Mutating a nanobody against a BCAM0308 family protein

A cysteine on a short helix, the second in a Cys-Pro-Ala-Cys motif, was the most distinctive residue of the site considered here. It belonged to the target, a BCAM0308 family protein from Stutzerimonas kunmingensis, whose sequence below may represent just one domain. The binder was a 121-residue nanobody. All structures and binding outcomes described here were calculated on a computer, not measured.

Target sequence: MIDASNAEEAICPACQRIAEDVSAGTIRLRGAFVKAHADELSGLIRNTEEKEKAEHPLERLMAISDEPDGLRVTTTGLHLARRIGHALEAAYDGDLKIHYDGEEYYVDVLWQRD

Starting nanobody: DVQLQESGGGSVQAGGSLTLSCTASGLISNNYLTGWYRQAPGKERELIATILTEDWTSYKDSVQGRFIITRDNTGDNTKSTVTLQMNRLKPEDTAVYYCNTRELGGPKNTWGQGTRVTVSS

Residues were numbered sequentially along each chain, without an antibody numbering scheme. Every mutation was in the nanobody, and each mutant was built from and compared with the parent sequence, meaning the best design up to that point. The starting nanobody could not be placed on the target with confidence.

Mutant 1. Leu33Asn in CDR1, combined with Tyr59Phe in CDR2, reduced predicted binding. The first mutation traded a hydrophobic side chain for a polar amide, and the second removed a ring hydroxyl. Neither parent nor mutant had a dependable pose, so contacts could not explain the result.

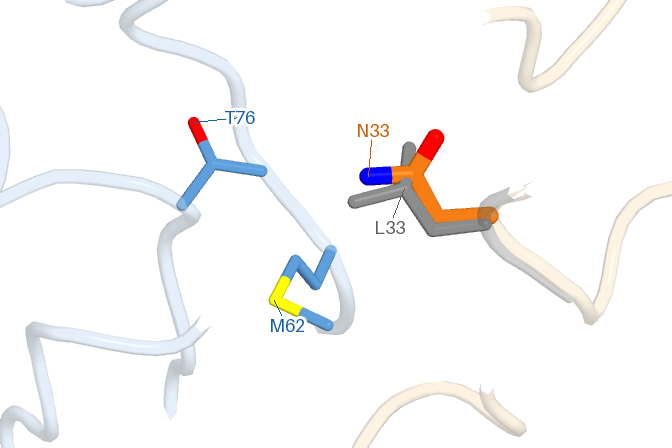
Leu33Asn near target Met62 and Thr76, with the old binder laid onto the new pose; in the close-ups the old side chain is gray, the new one orange and the target's residues blue. The close-ups each come from a single predicted structure, whose polar contacts are dashed; some don't hold up in repeat predictions, and the text doesn't count them.

Mutant 2. With Ser58Gly in CDR2 and Gly106Asp in CDR3, predicted binding was reduced. One position lost its side chain and gained backbone freedom, while the other gave up that freedom for a negative charge. The placement stayed uncertain, and the two effects could not be separated.

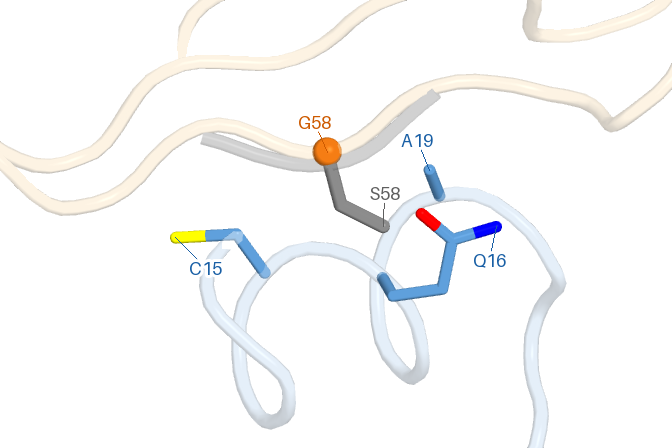
Ser58Gly with target Cys15, Gln16 and Ala19, the old binder overlaid on the new pose.

Mutant 3. Gly106Met alone also reduced predicted binding. Glycine allows turns that other residues make poorly, so methionine may have restricted CDR3, although there was no reliable complex in which to check this.

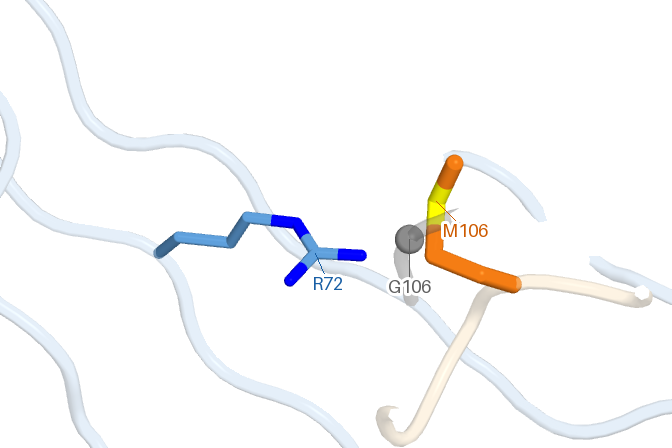
Gly106Met beside target Arg72, the old binder overlaid on the new pose.

Mutant 4. Trp56Gly in CDR2 lowered predicted binding. It removed a large aromatic surface of the kind that often helps a nanobody grip its target, but what the ring had been touching, if anything, was unclear.

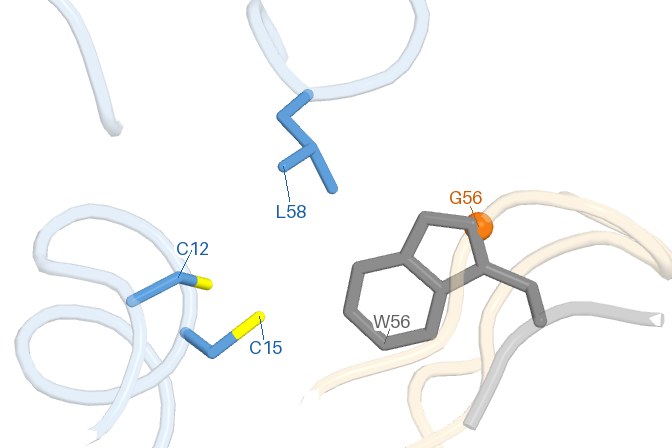
Trp56Gly with target Cys12, Cys15 and Leu58.

Mutant 5. Pairing Asn31Tyr in CDR1 with Gly105Ser in CDR3 gave reduced predicted binding. A small amide became a bulky ring, and a flexible glycine acquired a side chain. No convincing binding mode emerged to show which mattered.

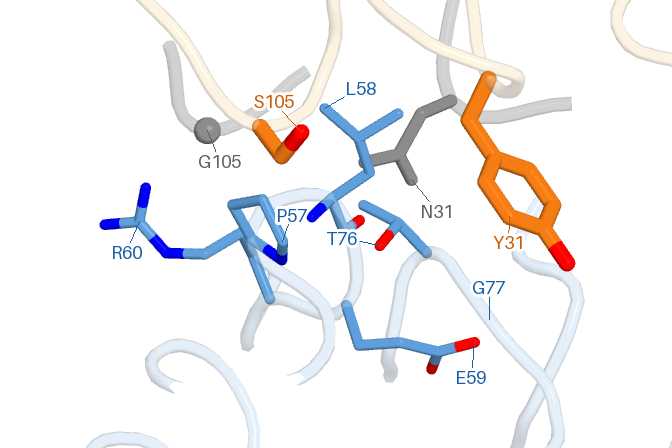
Gly105Ser and Asn31Tyr with target Pro57, Leu58, Glu59, Arg60, Thr76 and Gly77, the old binder overlaid on the new pose.

Mutant 6. For Asn31Thr plus Ser58Lys, predicted binding was again reduced. Threonine offered shorter reach for hydrogen bonding than asparagine, and lysine added a long, positively charged chain to CDR2. The orientation on the target remained unresolved.

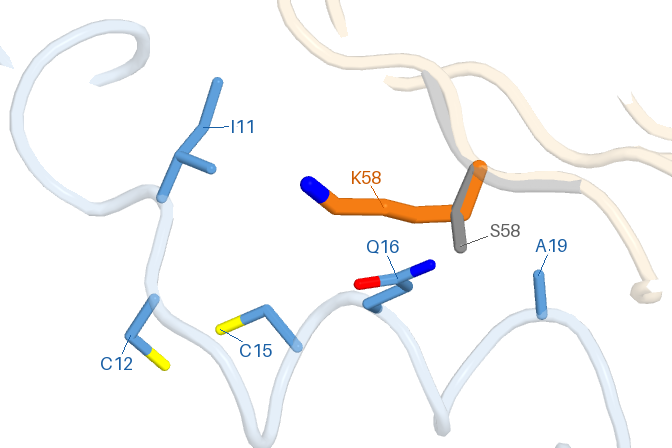
Ser58Lys with target Ile11, Cys12, Cys15, Gln16 and Ala19, the old binder overlaid on the new pose.

Mutant 7. Trp56Phe, together with Arg102Tyr in CDR3, reduced predicted binding. Position 56 kept a smaller aromatic ring, and position 102 lost its positive charge. There were still no trustworthy contacts to interpret, and the starting nanobody remained the parent sequence.

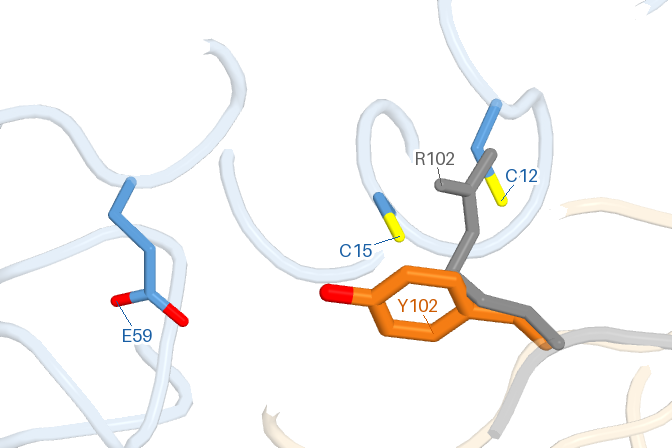
Arg102Tyr with target Cys12, Cys15 and Glu59, the old binder overlaid on the new pose.

Mutant 8. Tyr59Phe with Arg102Lys improved predicted binding. Where the parent had no settled position, this nanobody adopted a defined one. Its Lys102 lay against target Ile18 and formed a salt bridge with target Asp21, while its Phe59 only grazed target Ile11. Lysine seemed well suited to that spot, with a hydrocarbon stem for the isoleucine and a charged tip for the aspartate. However, neither mutation was tested alone, so the gain belonged to the pair. Both were carried into the new parent sequence.

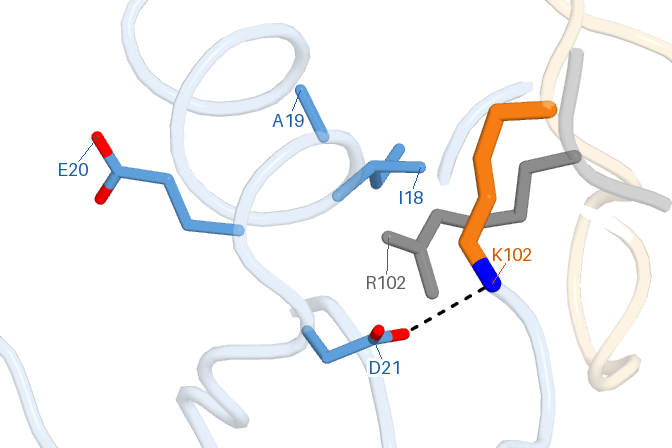
Arg102Lys with target Ile18, Ala19, Glu20 and Asp21.

Mutant 9. Gly106Phe reduced predicted binding. The glycine had made no consistent contact with the target, yet with phenylalanine there the pose became uncertain. As with methionine earlier, the cost may have come from altering the shape of CDR3.

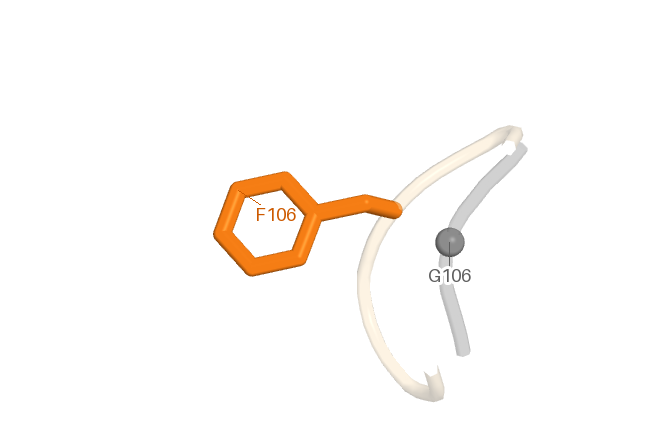
Gly106Phe, with the mutant laid onto the earlier pose and no target residue close enough to be drawn.

Mutant 10. Leu33Ile and Leu104Met together reduced predicted binding sharply. In the parent, nanobody Leu33 had rested on target Cys15, and Leu104 in CDR3 had nestled against target Ile18, Leu58 and Arg60. The mutant had no reliable pose. Both replacements were hydrophobic, which suggested that shape mattered too: isoleucine branches closer to the backbone than leucine, and methionine is longer and more flexible. Either could have been responsible.

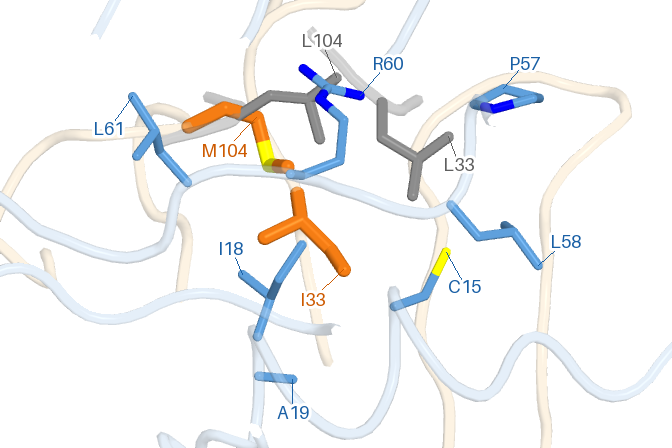
Leu104Met and Leu33Ile with target Cys15, Ile18, Ala19, Pro57, Leu58, Arg60 and Leu61.

Mutant 11. Asn31Arg with Leu104Tyr caused a large reduction in predicted binding. Nanobody Asn31 had been hydrogen bonded to target Arg60, and Leu104 had sat among target Ile18, Leu58 and Arg60. The mutant could no longer be placed with confidence. An arginine at 31 may have been repelled by the target's arginine, or tyrosine may have fitted the leucine's space poorly. The pairing left both explanations open.

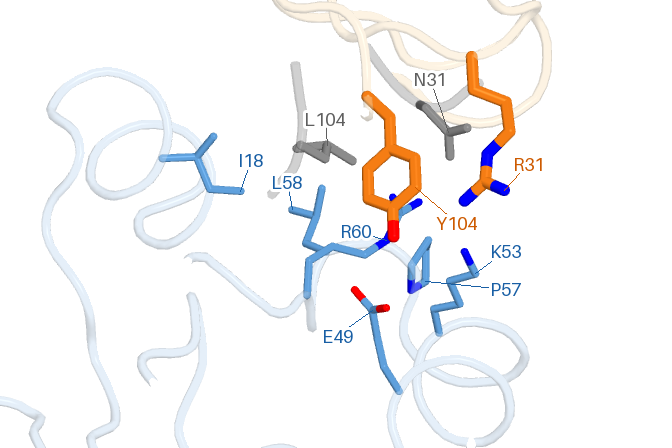
Leu104Tyr and Asn31Arg with target Ile18, Glu49, Lys53, Pro57, Leu58 and Arg60, the mutant laid onto the earlier pose.

Mutant 12. Ser58Met improved predicted binding. The serine had only brushed target Ile11 and Cys12, whereas methionine packed against both, plausibly because its longer nonpolar chain could reach this hydrophobic loop. The nanobody also shifted. Its Trp56 lost contact with target Cys15 and its Leu104 with target Leu58, while its Leu33 now reached target Ile18 and Leu58 as well as Cys15. The gain may therefore have reflected the whole rearrangement. This mutant became the parent sequence.

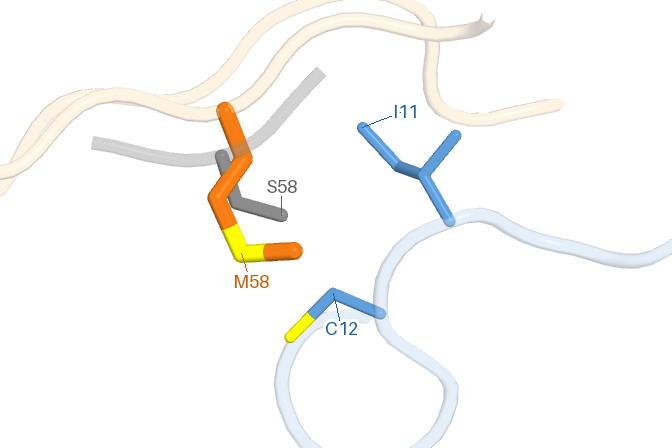
Ser58Met with target Ile11 and Cys12.

Mutant 13. Gly106Phe, now on the parent carrying Met58, greatly reduced predicted binding. Once more the glycine had no lasting target contact, and once more the pose dissolved into uncertainty. Lost contacts at this position could not explain that. Aspartate, methionine and phenylalanine had all appeared here in poorer mutants, the last two on their own, consistent with a loop that needed glycine's backbone freedom.

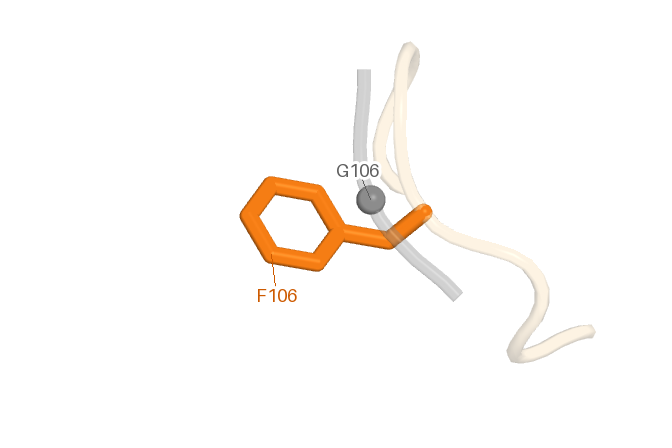
Gly106Phe, with no target residue near enough to be drawn.

Mutant 14. After Leu33Gln, predicted binding was strongly reduced. The leucine had covered target Cys15, Ile18 and Leu58, and with glutamine no credible pose remained. An amide is costly to bury without hydrogen-bonding partners, and this nonpolar patch probably offered none. The asparagine in mutant 1 fitted the same reading, though it had not been tested alone.

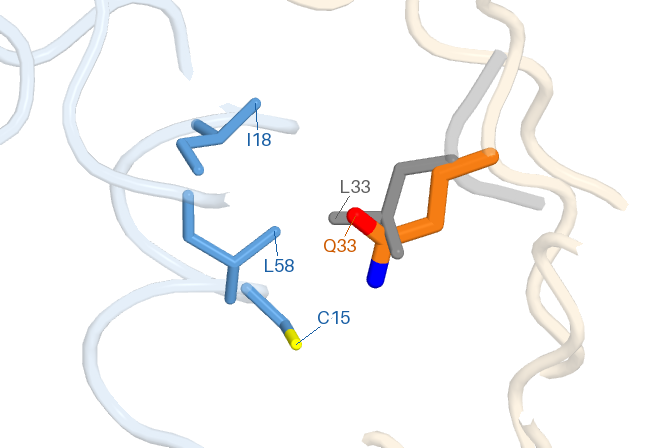
Leu33Gln with target Cys15, Ile18 and Leu58, the mutant laid onto the earlier pose.

Mutant 15. Leu33Tyr, along with the reversion Met58Ser, improved predicted binding. Tyr33 kept the leucine's contacts with target Cys15 and Ile18 and exchanged target Leu58 for Ala19, so its ring lay along the helix. The restored Ser58 packed against target Ile11 and Cys12 and hydrogen bonded to the backbone of that cysteine. Elsewhere, nanobody Asn31 gained a hydrogen bond to target Glu49, and nanobody Thr50 settled against target Ile11 and Cys15. This sequence differed from mutant 8 only by Leu33Tyr and surpassed a parent that had already surpassed mutant 8, so the tyrosine could be credited with a gain. Its broad ring probably seated the nanobody so that serine sufficed at 58. Both mutations were kept in the parent sequence.

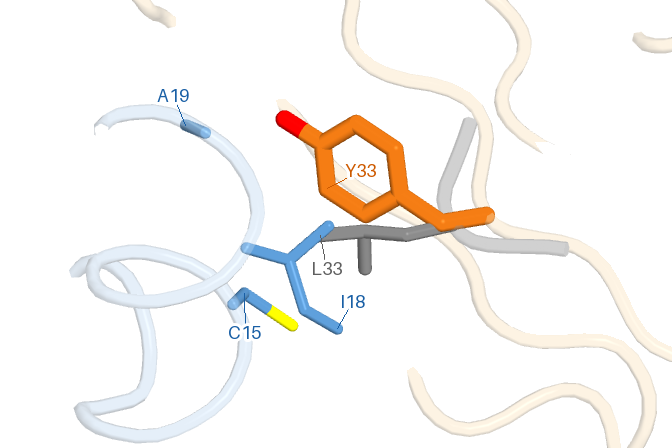
Leu33Tyr with target Cys15, Ile18 and Ala19, the old binder overlaid on the new pose.

Mutant 16. Leu52Asn and Glu54Met, both in CDR2, reduced predicted binding by a wide margin. Nanobody Leu52 had packed against target Cys15, while Glu54 had leaned on target Lys53 and formed salt bridges with both Lys53 and Arg60. The mutant lacked a dependable pose. It put a polar group at a hydrophobic contact and removed the counter-charge to two basic residues, and either or both could account for the loss.

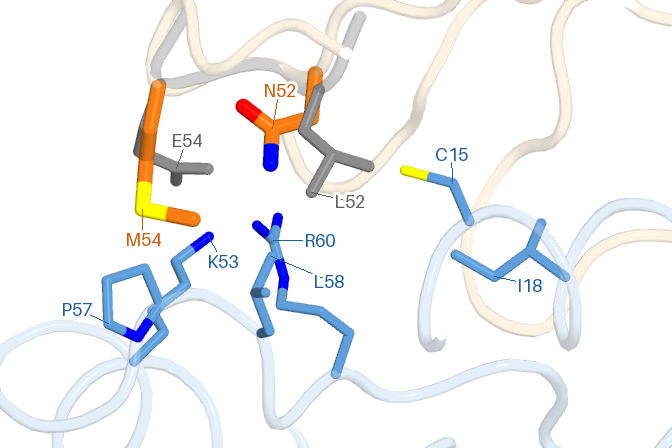
Glu54Met and Leu52Asn with target Cys15, Ile18, Lys53, Pro57, Leu58 and Arg60, the mutant laid onto the earlier pose.

The best design overall was mutant 15, which differed from the start by Leu33Tyr, Tyr59Phe and Arg102Lys. Its predicted binding was greatly improved over the starting nanobody, although the modelled interface was only moderately certain.

Final nanobody: DVQLQESGGGSVQAGGSLTLSCTASGLISNNYYTGWYRQAPGKERELIATILTEDWTSFKDSVQGRFIITRDNTGDNTKSTVTLQMNRLKPEDTAVYYCNTKELGGPKNTWGQGTRVTVSS

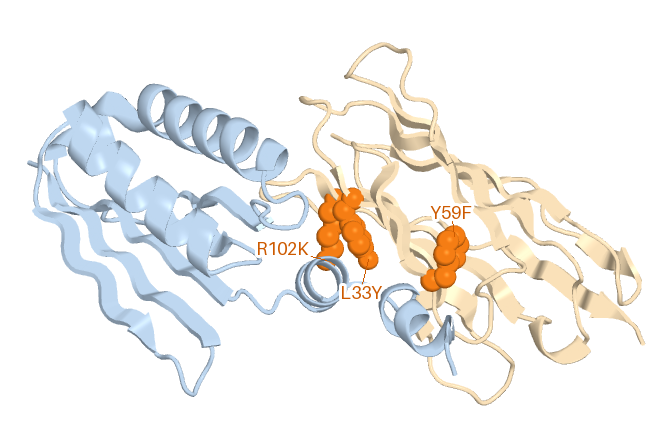
The whole final complex, with the target pale blue, the binder pale orange and the side chains that differ from the start shown as orange spheres.

Against this target, the predictions favored a hydrophobic core with a polar rim. In the core, nanobody Tyr33 covered target Cys15, Ile18 and Ala19, with Thr50 and Leu52 also meeting Cys15. Target Ile11 was enclosed by the binder's framework Leu47, Thr50 and Ser58, a position where methionine had also worked beside Leu33. The binder's Trp56 lay on target Pro57 and Leu58, and its Leu104 on target Ile18 and Arg60.

At the rim, the models favored an acid at binder position 54 facing target Lys53 and Arg60, and a neutral amide at 31 bonding to those two and target Glu49. Binder Lys102 ended up hydrogen bonding to the backbone of target Ile18 and Ala19, in place of its earlier salt bridge. The backbone of binder Gly105 bonded to target Arg46 and to the backbone of target Met62.

The clearest things to avoid, according to single mutations, were glutamine at 33, stripping the ring from 56 and putting a large side chain at 106. Paired mutations argued more tentatively for keeping Asn31, Leu52, Glu54, Leu104 and Gly105 in the nanobody.